# Mutating a nanobody against a bacterial DUF4143 domain-containing protein

Target, a DUF4143 domain-containing protein: MNLSQRSVLRLREEGYLVENVEKYNAFTKRRNDLFGVIDLLAIGPKETVAVQVTSKGNMSSRIKKIEESENLPLMLGAGWRILVHGWFKEKNRWQVKEFEF

Starting nanobody (both chains are numbered sequentially): QVQLVESGGGVVQTGDSLMLSCTVSGHTVSDLSVGWFRQTPRKQREFVAAIIVEFDSTIYGNSVKGRFTVSRDNAKNMVYLRMNSLKPEDTAVYFCAVLREDSESYRREERVAYWGQGTQVTVSS

Folding the sequences together gives this model.
Amino acid sequence: MNLSQRSVLRLREEGYLVENVEKYNAFTKRRNDLFGVIDLLAIGPKETVAVQVTSKGNMSSRIKKIEESENLPLMLGAGWRILVHGWFKEKNRWQVKEFEF
Amino acid sequence: QVQLVESGGGVVQTGDSLMLSCTVSGHTVSDLSVGWFRQTPRKQREFVAAIIVEFDSTIYGNSVKGRFTVSRDNAKNMVYLRMNSLKPEDTAVYFCAVLREDSESYRREERVAYWGQGTQVTVSS
């Protein structure tokens, strides 16, 4: 189970409608995040939560990339919650660290 | 052994600016995630802002985003909260806080390792 699937399951267990919004572009052979920063979109009763999924070790670089994105102020201004999930194993159990903008 | 002492609170008018200071002793401030919470009499402490050392980032509560700025001065071992465009809703006791690095989330008061004593900010209409 990859890290994105772990975040999807966690968010669905919390009651969100969740979709992976990262798209592969066959012409450029690149994966494209939604608005350059988002892997998952999660819809709840009162909120929209957008999540970038990574390992805990990569969280710092991913947070900096999102902080520098020209799209972040608009998404936050629209009322979206923007999260980074940093997955890691501790004592043979998967754990997640959350950072919210 | 970390101690936090807030200062700079007072009574101001709607639209004013105010800067709070937090003097940190017992540890080097550049190694700590330090933030601010606030409390009104009938509510739990609300997250305001923090410097997160693990990610070299600042984060803000939704009600203060765009109006408040958290910063630090490593030479003086101090953390600041600059509050602009103050509203009556910002009236509260403001607490400086050291955040646990092993916390799943930095925004929850249950995850605070050390609290200051608090300083009152009152914003008049």

All structures and binding effects described here are computed, not measured.

## Mutant 1: Ser57Val+Tyr106Pro

With Ser57Val+Tyr106Pro, the binder likely ranks above the starting sequence. In CDR2, Ser57 hydrogen-bonds to target Glu67 and touches Phe99, whereas Val57 rests against the target helix at Ile63 and Lys64. In CDR3, Tyr106 lies along target Lys97 and hydrogen-bonds to it, whereas Pro106 meets Phe99.

The pose shifts. Binder Asp56 and Lys65 lose polar contacts, while the backbones of binder Phe55 and Tyr60 gain hydrogen bonds to target Ser60 and Glu67. Improved nonpolar fit may explain the gain, though neither mutation can be credited alone. This mutant becomes the parent sequence.

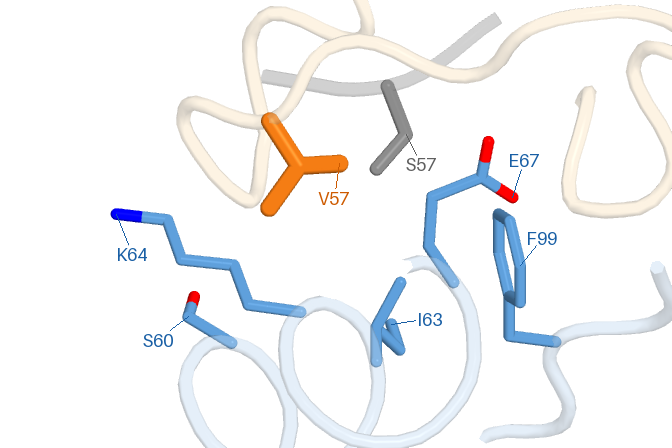
Ser57Val near target Ile63, Lys64 and Glu67, with the old side chain in gray, the new one in orange and target residues in blue. The close-ups each come from a single predicted structure, whose polar contacts are dashed; the text counts only contacts that most of the models share.

## Mutant 2: Val57Gln+Ile59Arg

As a result of Val57Gln+Ile59Arg, much predicted affinity is lost. In the parent sequence, Val57 covers target Ile63 and Lys64, and Ile59 sits against target Glu67 and Phe99. The mutant cannot be placed reliably on the target. Long polar side chains probably suit this largely nonpolar patch poorly, and the pair is discarded.

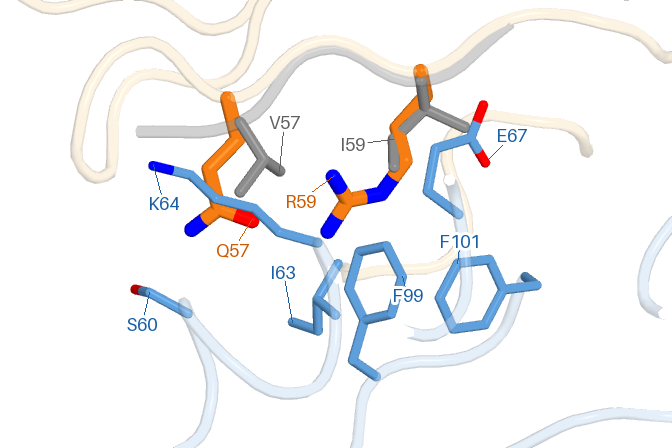
Val57Gln+Ile59Arg laid onto the parent's pose, near target Ile63, Lys64, Glu67 and Phe99.

## Mutant 3: Ile59Glu+Arg108Ile

If Ile59Glu+Arg108Ile is applied, binding is expected to fall sharply. No dependable binding mode emerges. Glu59 would put a negative charge beside target Glu67 and Phe99, while Ile108 in CDR3 cannot reproduce the salt bridge from Arg108 to target Glu100. Either could contribute, and neither is kept.

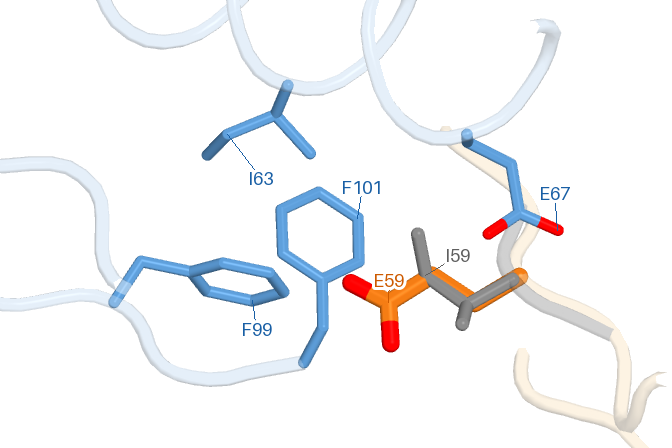
Ile59Glu laid onto the parent's pose, near target Ile63, Glu67, Phe99 and Phe101.

## Mutant 4: Phe55Tyr

Against the target, Phe55Tyr makes for an essentially unchanged binder in the prediction. Phe55 in CDR2 contacts target Met59, Ser60, Ile63, Lys97 and Phe99, spanning helix and strand. Tyr55 keeps all but Lys97 and retains the backbone hydrogen bond to Ser60, although binder Ile59 loses touch with target Phe99. The site seems to accept the hydroxyl without rewarding it, so Phe55 stays.

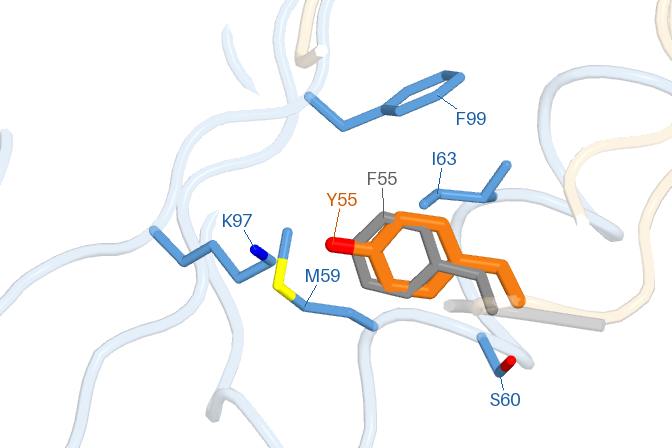
Phe55Tyr among target Met59, Ser60, Ile63, Lys97 and Phe99.

## Mutant 5: Phe55Leu+Ser105Leu

Phe55Leu+Ser105Leu is strongly unfavorable for predicted binding. The model finds no convincing placement. Leu55 lacks the flat ring that lies between target Ile63 and Phe99, and Leu105 adds bulk in CDR3 where serine only grazes target Glu100. The two effects cannot be separated, and the parent sequence stands.

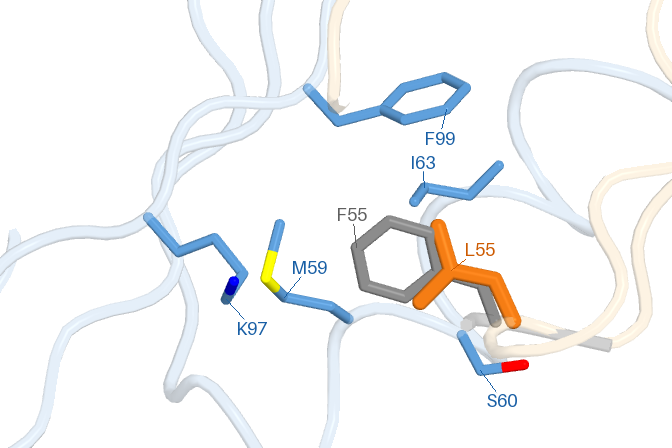
Phe55Leu with target Met59, Ser60, Ile63, Lys97 and Phe99.

## Mutant 6: Val57Ile+Arg108His

With Val57Ile+Arg108His, the binder likely ranks below the parent sequence. Ile57 still reaches target Ile63 but no longer Lys64, so its extra carbon buys no further contact. His108 makes no lasting contact, giving up arginine's salt bridge to target Glu100 along with its proximity to the like-charged target Arg81. Which mutation matters more is unresolved, and both are dropped.

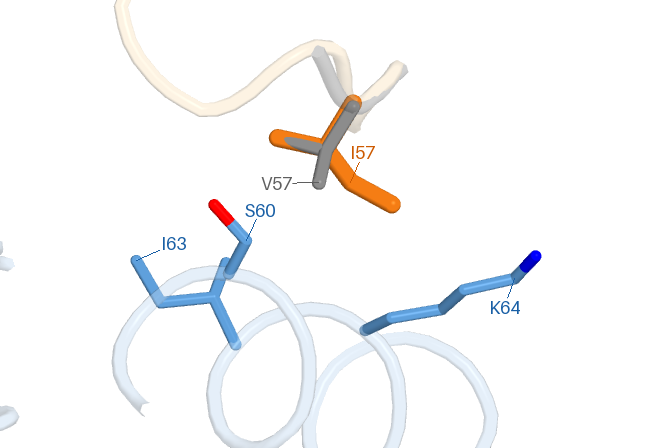
Val57Ile beside target Ser60, Ile63 and Lys64.

## Mutant 7: Ser105Asp+Arg108Gln

As a result of Ser105Asp+Arg108Gln, computed affinity drops steeply. The pose becomes uncertain. Asp105 brings a negative charge toward target Glu100, and Gln108 removes a positive charge that pairs with that same glutamate. Electrostatic repulsion is a plausible cause, and the mutant is set aside.

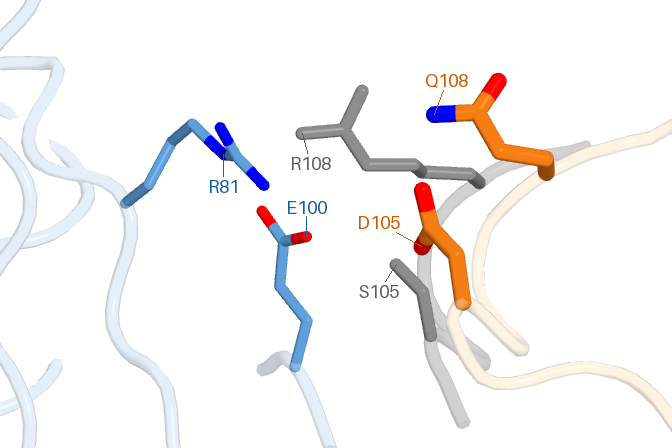
Ser105Asp+Arg108Gln near target Arg81 and Glu100.

## Mutant 8: Ile59Gly+Arg108Ser

If Ile59Gly+Arg108Ser is applied, predicted binding goes far down. The binder has no well-defined position on the target. Glycine strips away the side chain that lies against target Glu67 and Phe99, and serine cannot form the salt bridge to target Glu100. Lost packing may be responsible, but the pairing leaves this open. The parent sequence is retained.

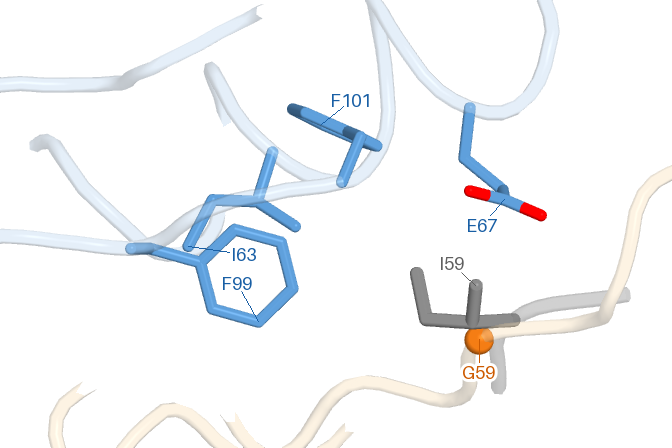
Ile59Gly near target Ile63, Glu67, Phe99 and Phe101.

## Mutant 9: Arg108Asn

Against the target, Arg108Asn makes for a binder modelled as about equal to the parent sequence. Asn108 has no persistent target contact, so the salt bridge to Glu100 appears dispensable, perhaps because repulsion from target Arg81 offsets it. This suggests that the losses in mutants 3, 6, 7 and 8 owe more to positions 57, 59 and 105, although each has a different residue at 108. Arg108 stays.

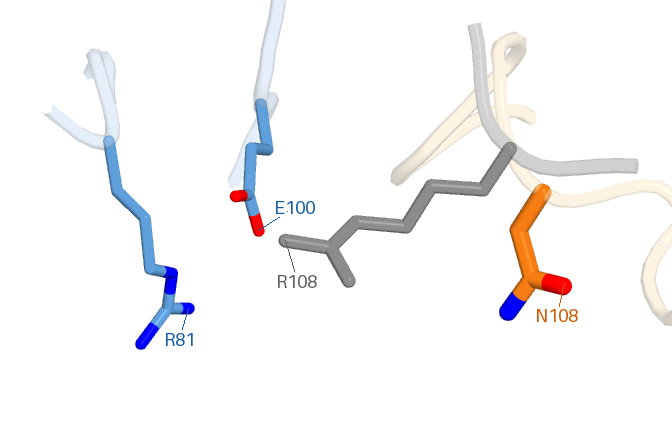
Arg108Asn near target Arg81 and Glu100.

## Mutant 10: Ser105Asp

Ser105Asp is highly unfavorable for computed binding. Although Ser105 only brushes target Glu100, aspartate here leaves the complex without a reliable pose. A larger, negative side chain probably fits badly beside that glutamate. This mutation alone is enough to account for the result of mutant 7, and it is not kept.

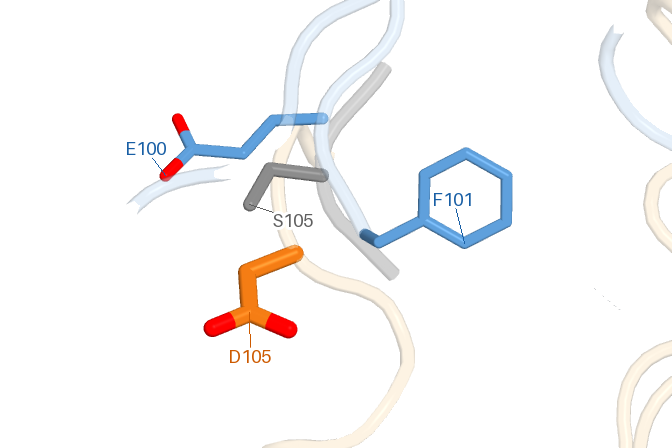
Ser105Asp beside target Glu100 and Phe101.

## Mutant 11: Phe55Trp+Arg107Tyr

With Phe55Trp+Arg107Tyr, the binder is expected to rank below the parent sequence. Trp55 keeps most of phenylalanine's neighbors but loses target Lys97 and the backbone hydrogen bond to Ser60. In CDR3, Tyr107 stays against target Phe101 and adds Leu76, but forfeits arginine's salt bridge to Glu67.

Binder Val57 gains contact with target Ser60, while binder Asn62 and Arg108 lose their bonds to target Pro73 and Glu100. The larger rings may unsettle the surrounding polar contacts, and neither is adopted.

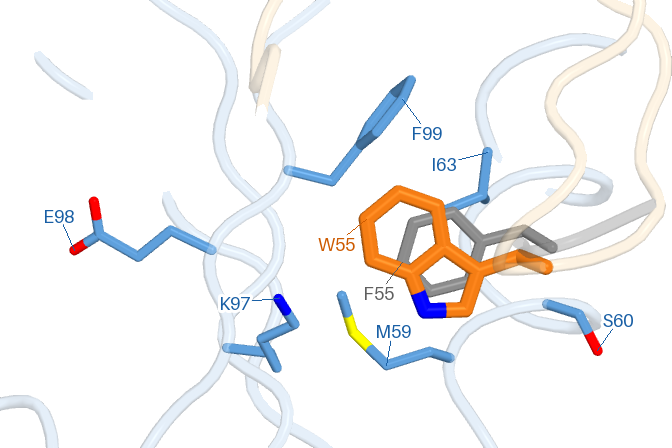
Phe55Trp among target Met59, Ser60, Ile63, Lys97 and Phe99.

## Mutant 12: Ser105Gly+Pro106Asp

As a result of Ser105Gly+Pro106Asp, predicted affinity is lost. Gly105 skims target Glu100 much as serine does. Asp106, however, gives up proline's contact with target Phe99 and lies at the edge of Glu100, and the backbone hydrogen bond between binder Glu104 and target Glu100 disappears. These changes point toward Asp106, without isolating it. The parent sequence stands.

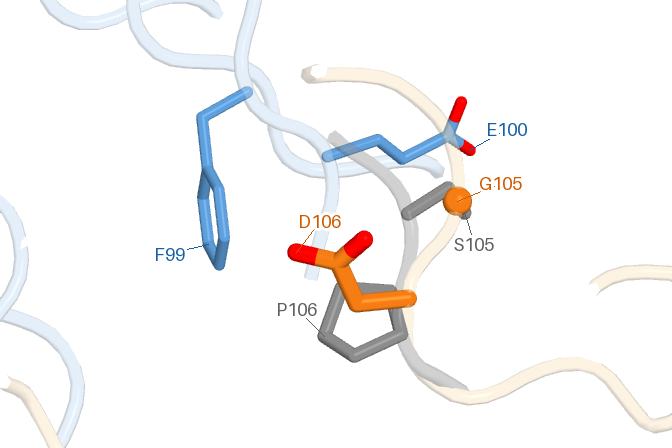
Ser105Gly+Pro106Asp beside target Phe99 and Glu100.

## Mutant 13: Glu54Tyr+Arg107Tyr

If Glu54Tyr+Arg107Tyr is applied, modelled binding will decline steeply. In CDR2, Tyr54 still touches target Lys97 and gains a hydrogen bond to Lys56, but loses glutamate's salt bridge to Lys97. Tyr107 keeps target Phe101 and loses the bridge to Glu67. Binder Phe55 and Asn62 also lose contacts with target Ser60 and Pro73. Removing both charge pairs probably costs more than the rings return, and the mutant is discarded.

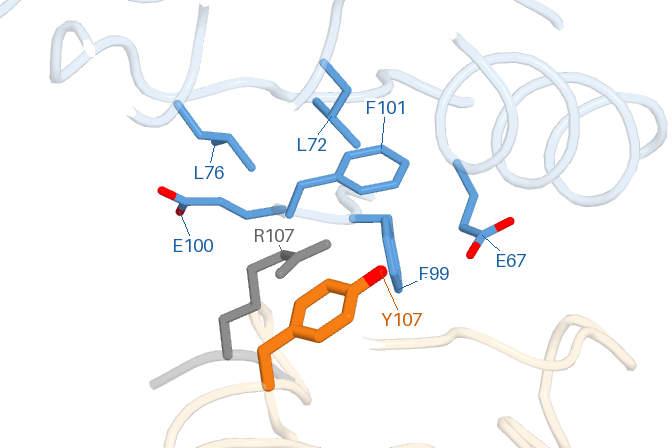
Arg107Tyr near target Glu67, Leu76 and Phe101.

## Mutant 14: Glu104Val+Ser105Gly

Against the target, Glu104Val+Ser105Gly makes for a better binder in the prediction. In CDR3, Val104 loses glutamate's contact with target Glu98 but preserves the backbone hydrogen bond to Glu100. Gly105 lightly touches target Phe99 and Glu100, and binder Arg111 gains a salt bridge to Glu100.

Removing a negative charge beside this acidic strand may help, as may the room that glycine leaves. Their shares are unknown, and both enter the parent sequence.

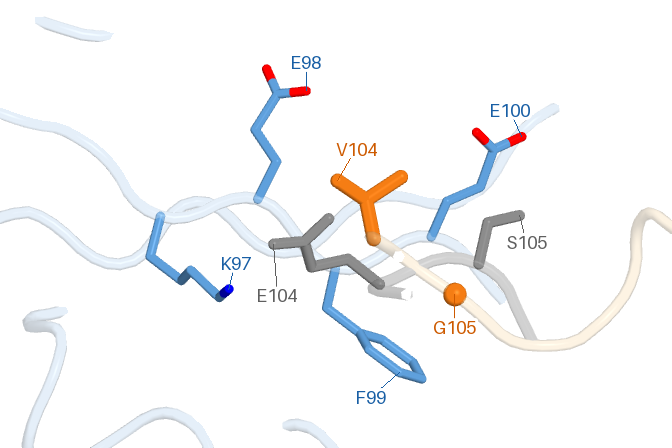
Glu104Val+Ser105Gly along target Lys97, Glu98, Phe99 and Glu100.

## Mutant 15: Arg100Lys

Arg100Lys is neutral for predicted binding. Neither side chain at this CDR3 position holds a contact with the target, and the positive charge is conserved, so little change is unsurprising. The binder keeps Arg100.

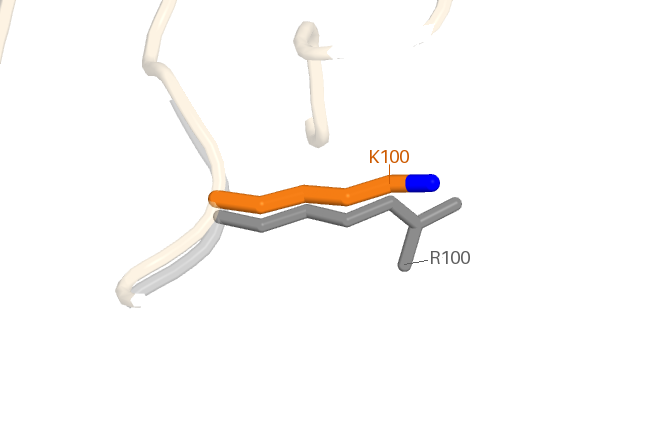
Arg100Lys, with no target residue close enough to be drawn.

## Mutant 16: Gly105Asn

With Gly105Asn, the binder likely ranks below the parent sequence. Asn105 presses against target Glu100, which glycine only grazes, and the salt bridge from binder Arg111 to that glutamate is lost. Since asparagine is uncharged, size or backbone preference seems to matter here too, consistent with the earlier Leu105 and Asp105 mutants. Gly105 stays.

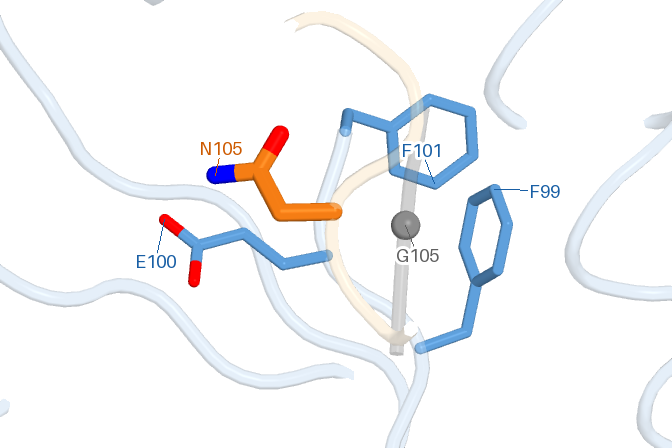
Gly105Asn beside target Phe99, Glu100 and Phe101.

## Mutant 17: Val34Ala

As a result of Val34Ala, predicted affinity is gained. This CDR1 position has no sustained target contact before or after, so the contacts do not explain the result. A smaller side chain might let the binding loops settle differently, but that is conjecture. Ala34 joins the parent sequence.

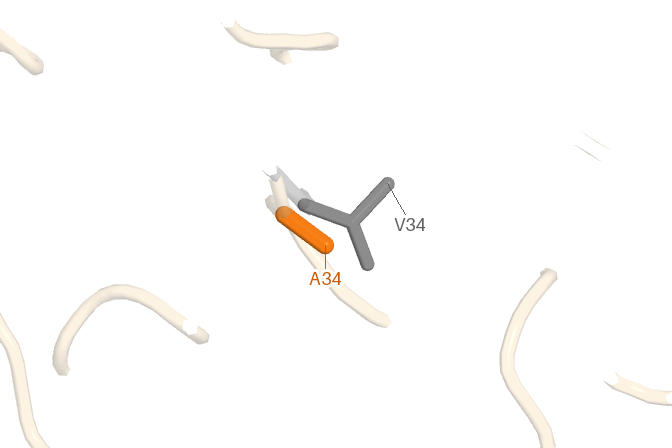
Val34Ala, with no target residue close enough to be drawn.

## Mutant 18: Phe55Tyr+Ile59Leu

If Phe55Tyr+Ile59Leu is applied, binding is predicted to go down. Tyr55 again loses target Lys97. Leu59 keeps isoleucine's neighbors, now target Glu67, Phe99 and Phe101, and binder Arg107 regains a salt bridge to Glu67 that the current parent lacks. Because Phe55Tyr alone is about neutral in an earlier parent, Leu59 is the likelier cause. Neither is kept.

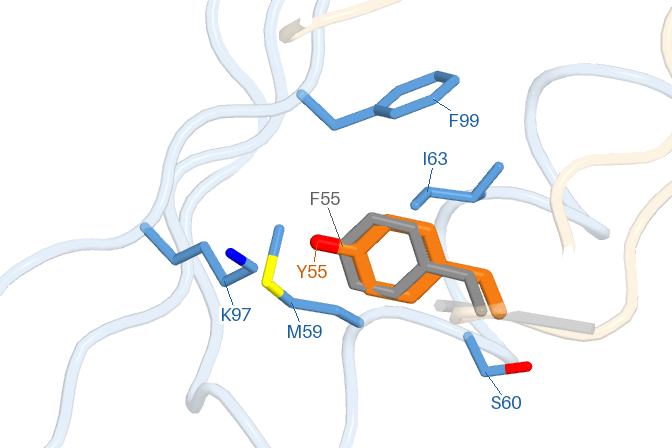
Phe55Tyr near target Met59, Ser60, Ile63, Lys97 and Phe99.

## Mutant 19: Ile59Leu+Val104His

Against the target, Ile59Leu+Val104His makes for a worse binder in the computation. Leu59 touches the same target residues as isoleucine, and His104 keeps the backbone hydrogen bond to target Glu100, so the contacts offer no explanation. Leu59 is shared with mutant 18, which suggests a preference for isoleucine's β-branched shape, though it is never tested alone. The parent sequence is unchanged.

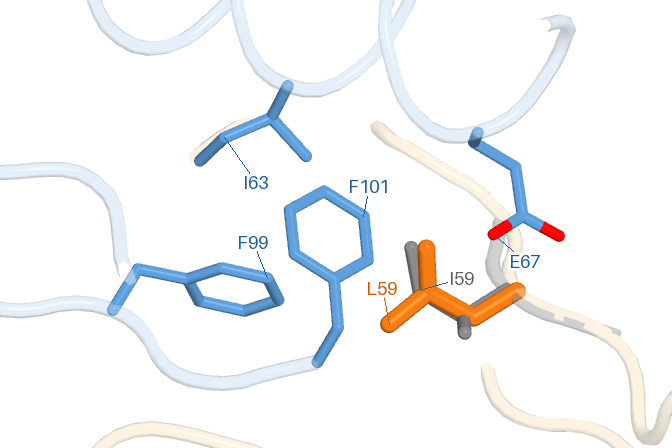
Ile59Leu near target Ile63, Glu67, Phe99 and Phe101.

## The final design and what the target favors

The best design is mutant 17, which carries Val34Ala+Ser57Val+Glu104Val+Ser105Gly+Tyr106Pro. It is predicted to bind far better than the starting nanobody, and its interface is modelled with confidence.

Final sequence: QVQLVESGGGVVQTGDSLMLSCTVSGHTVSDLSAGWFRQTPRKQREFVAAIIVEFDVTIYGNSVKGRFTVSRDNAKNMVYLRMNSLKPEDTAVYFCAVLREDSVGPRREERVAYWGQGTQVTVSS

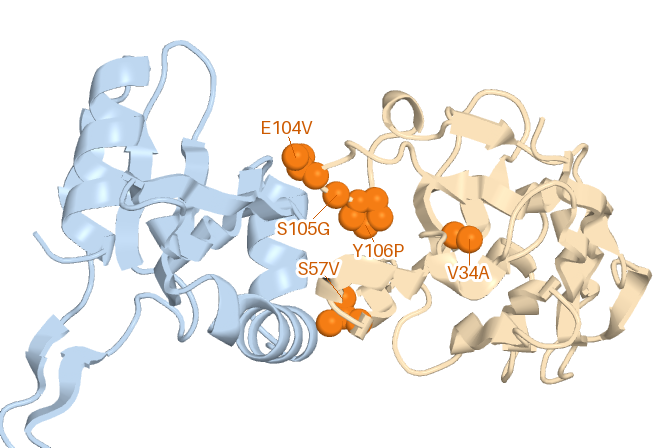
The whole final complex, with the target in pale blue, the binder in pale orange and the side chains that differ from the start as orange spheres.

The predictions favor a closely fitted nonpolar surface over target Met59, Ile63, Phe99 and Phe101. On the binder, this means phenylalanine or tyrosine at 55, a compact valine at 57 and isoleucine at 59, with Ile52 and Pro106 also against target Phe99. Along the target's acidic strand, they favor an uncharged Val104 bonded through its backbone to Glu100, followed by a very small residue at 105. Ala34 helps from outside the interface.

Polar contacts surround this core. Binder Glu54 pairs with target Lys97, and Arg111 with Glu100. Framework residues Tyr60 and Lys65 bond to target Glu67, and Asn62 to the backbone of Pro73. Binder Arg107 lies against target Phe101, whereas Arg108 can give way to asparagine at little predicted cost.

The clearest things to avoid are aspartate and asparagine at binder position 105. On the evidence of paired mutations only, the predictions also disfavor replacing Ile59, enlarging Val57, placing leucine or tryptophan at 55, putting an acid at 106, and exchanging Glu54 or Arg107 for tyrosine.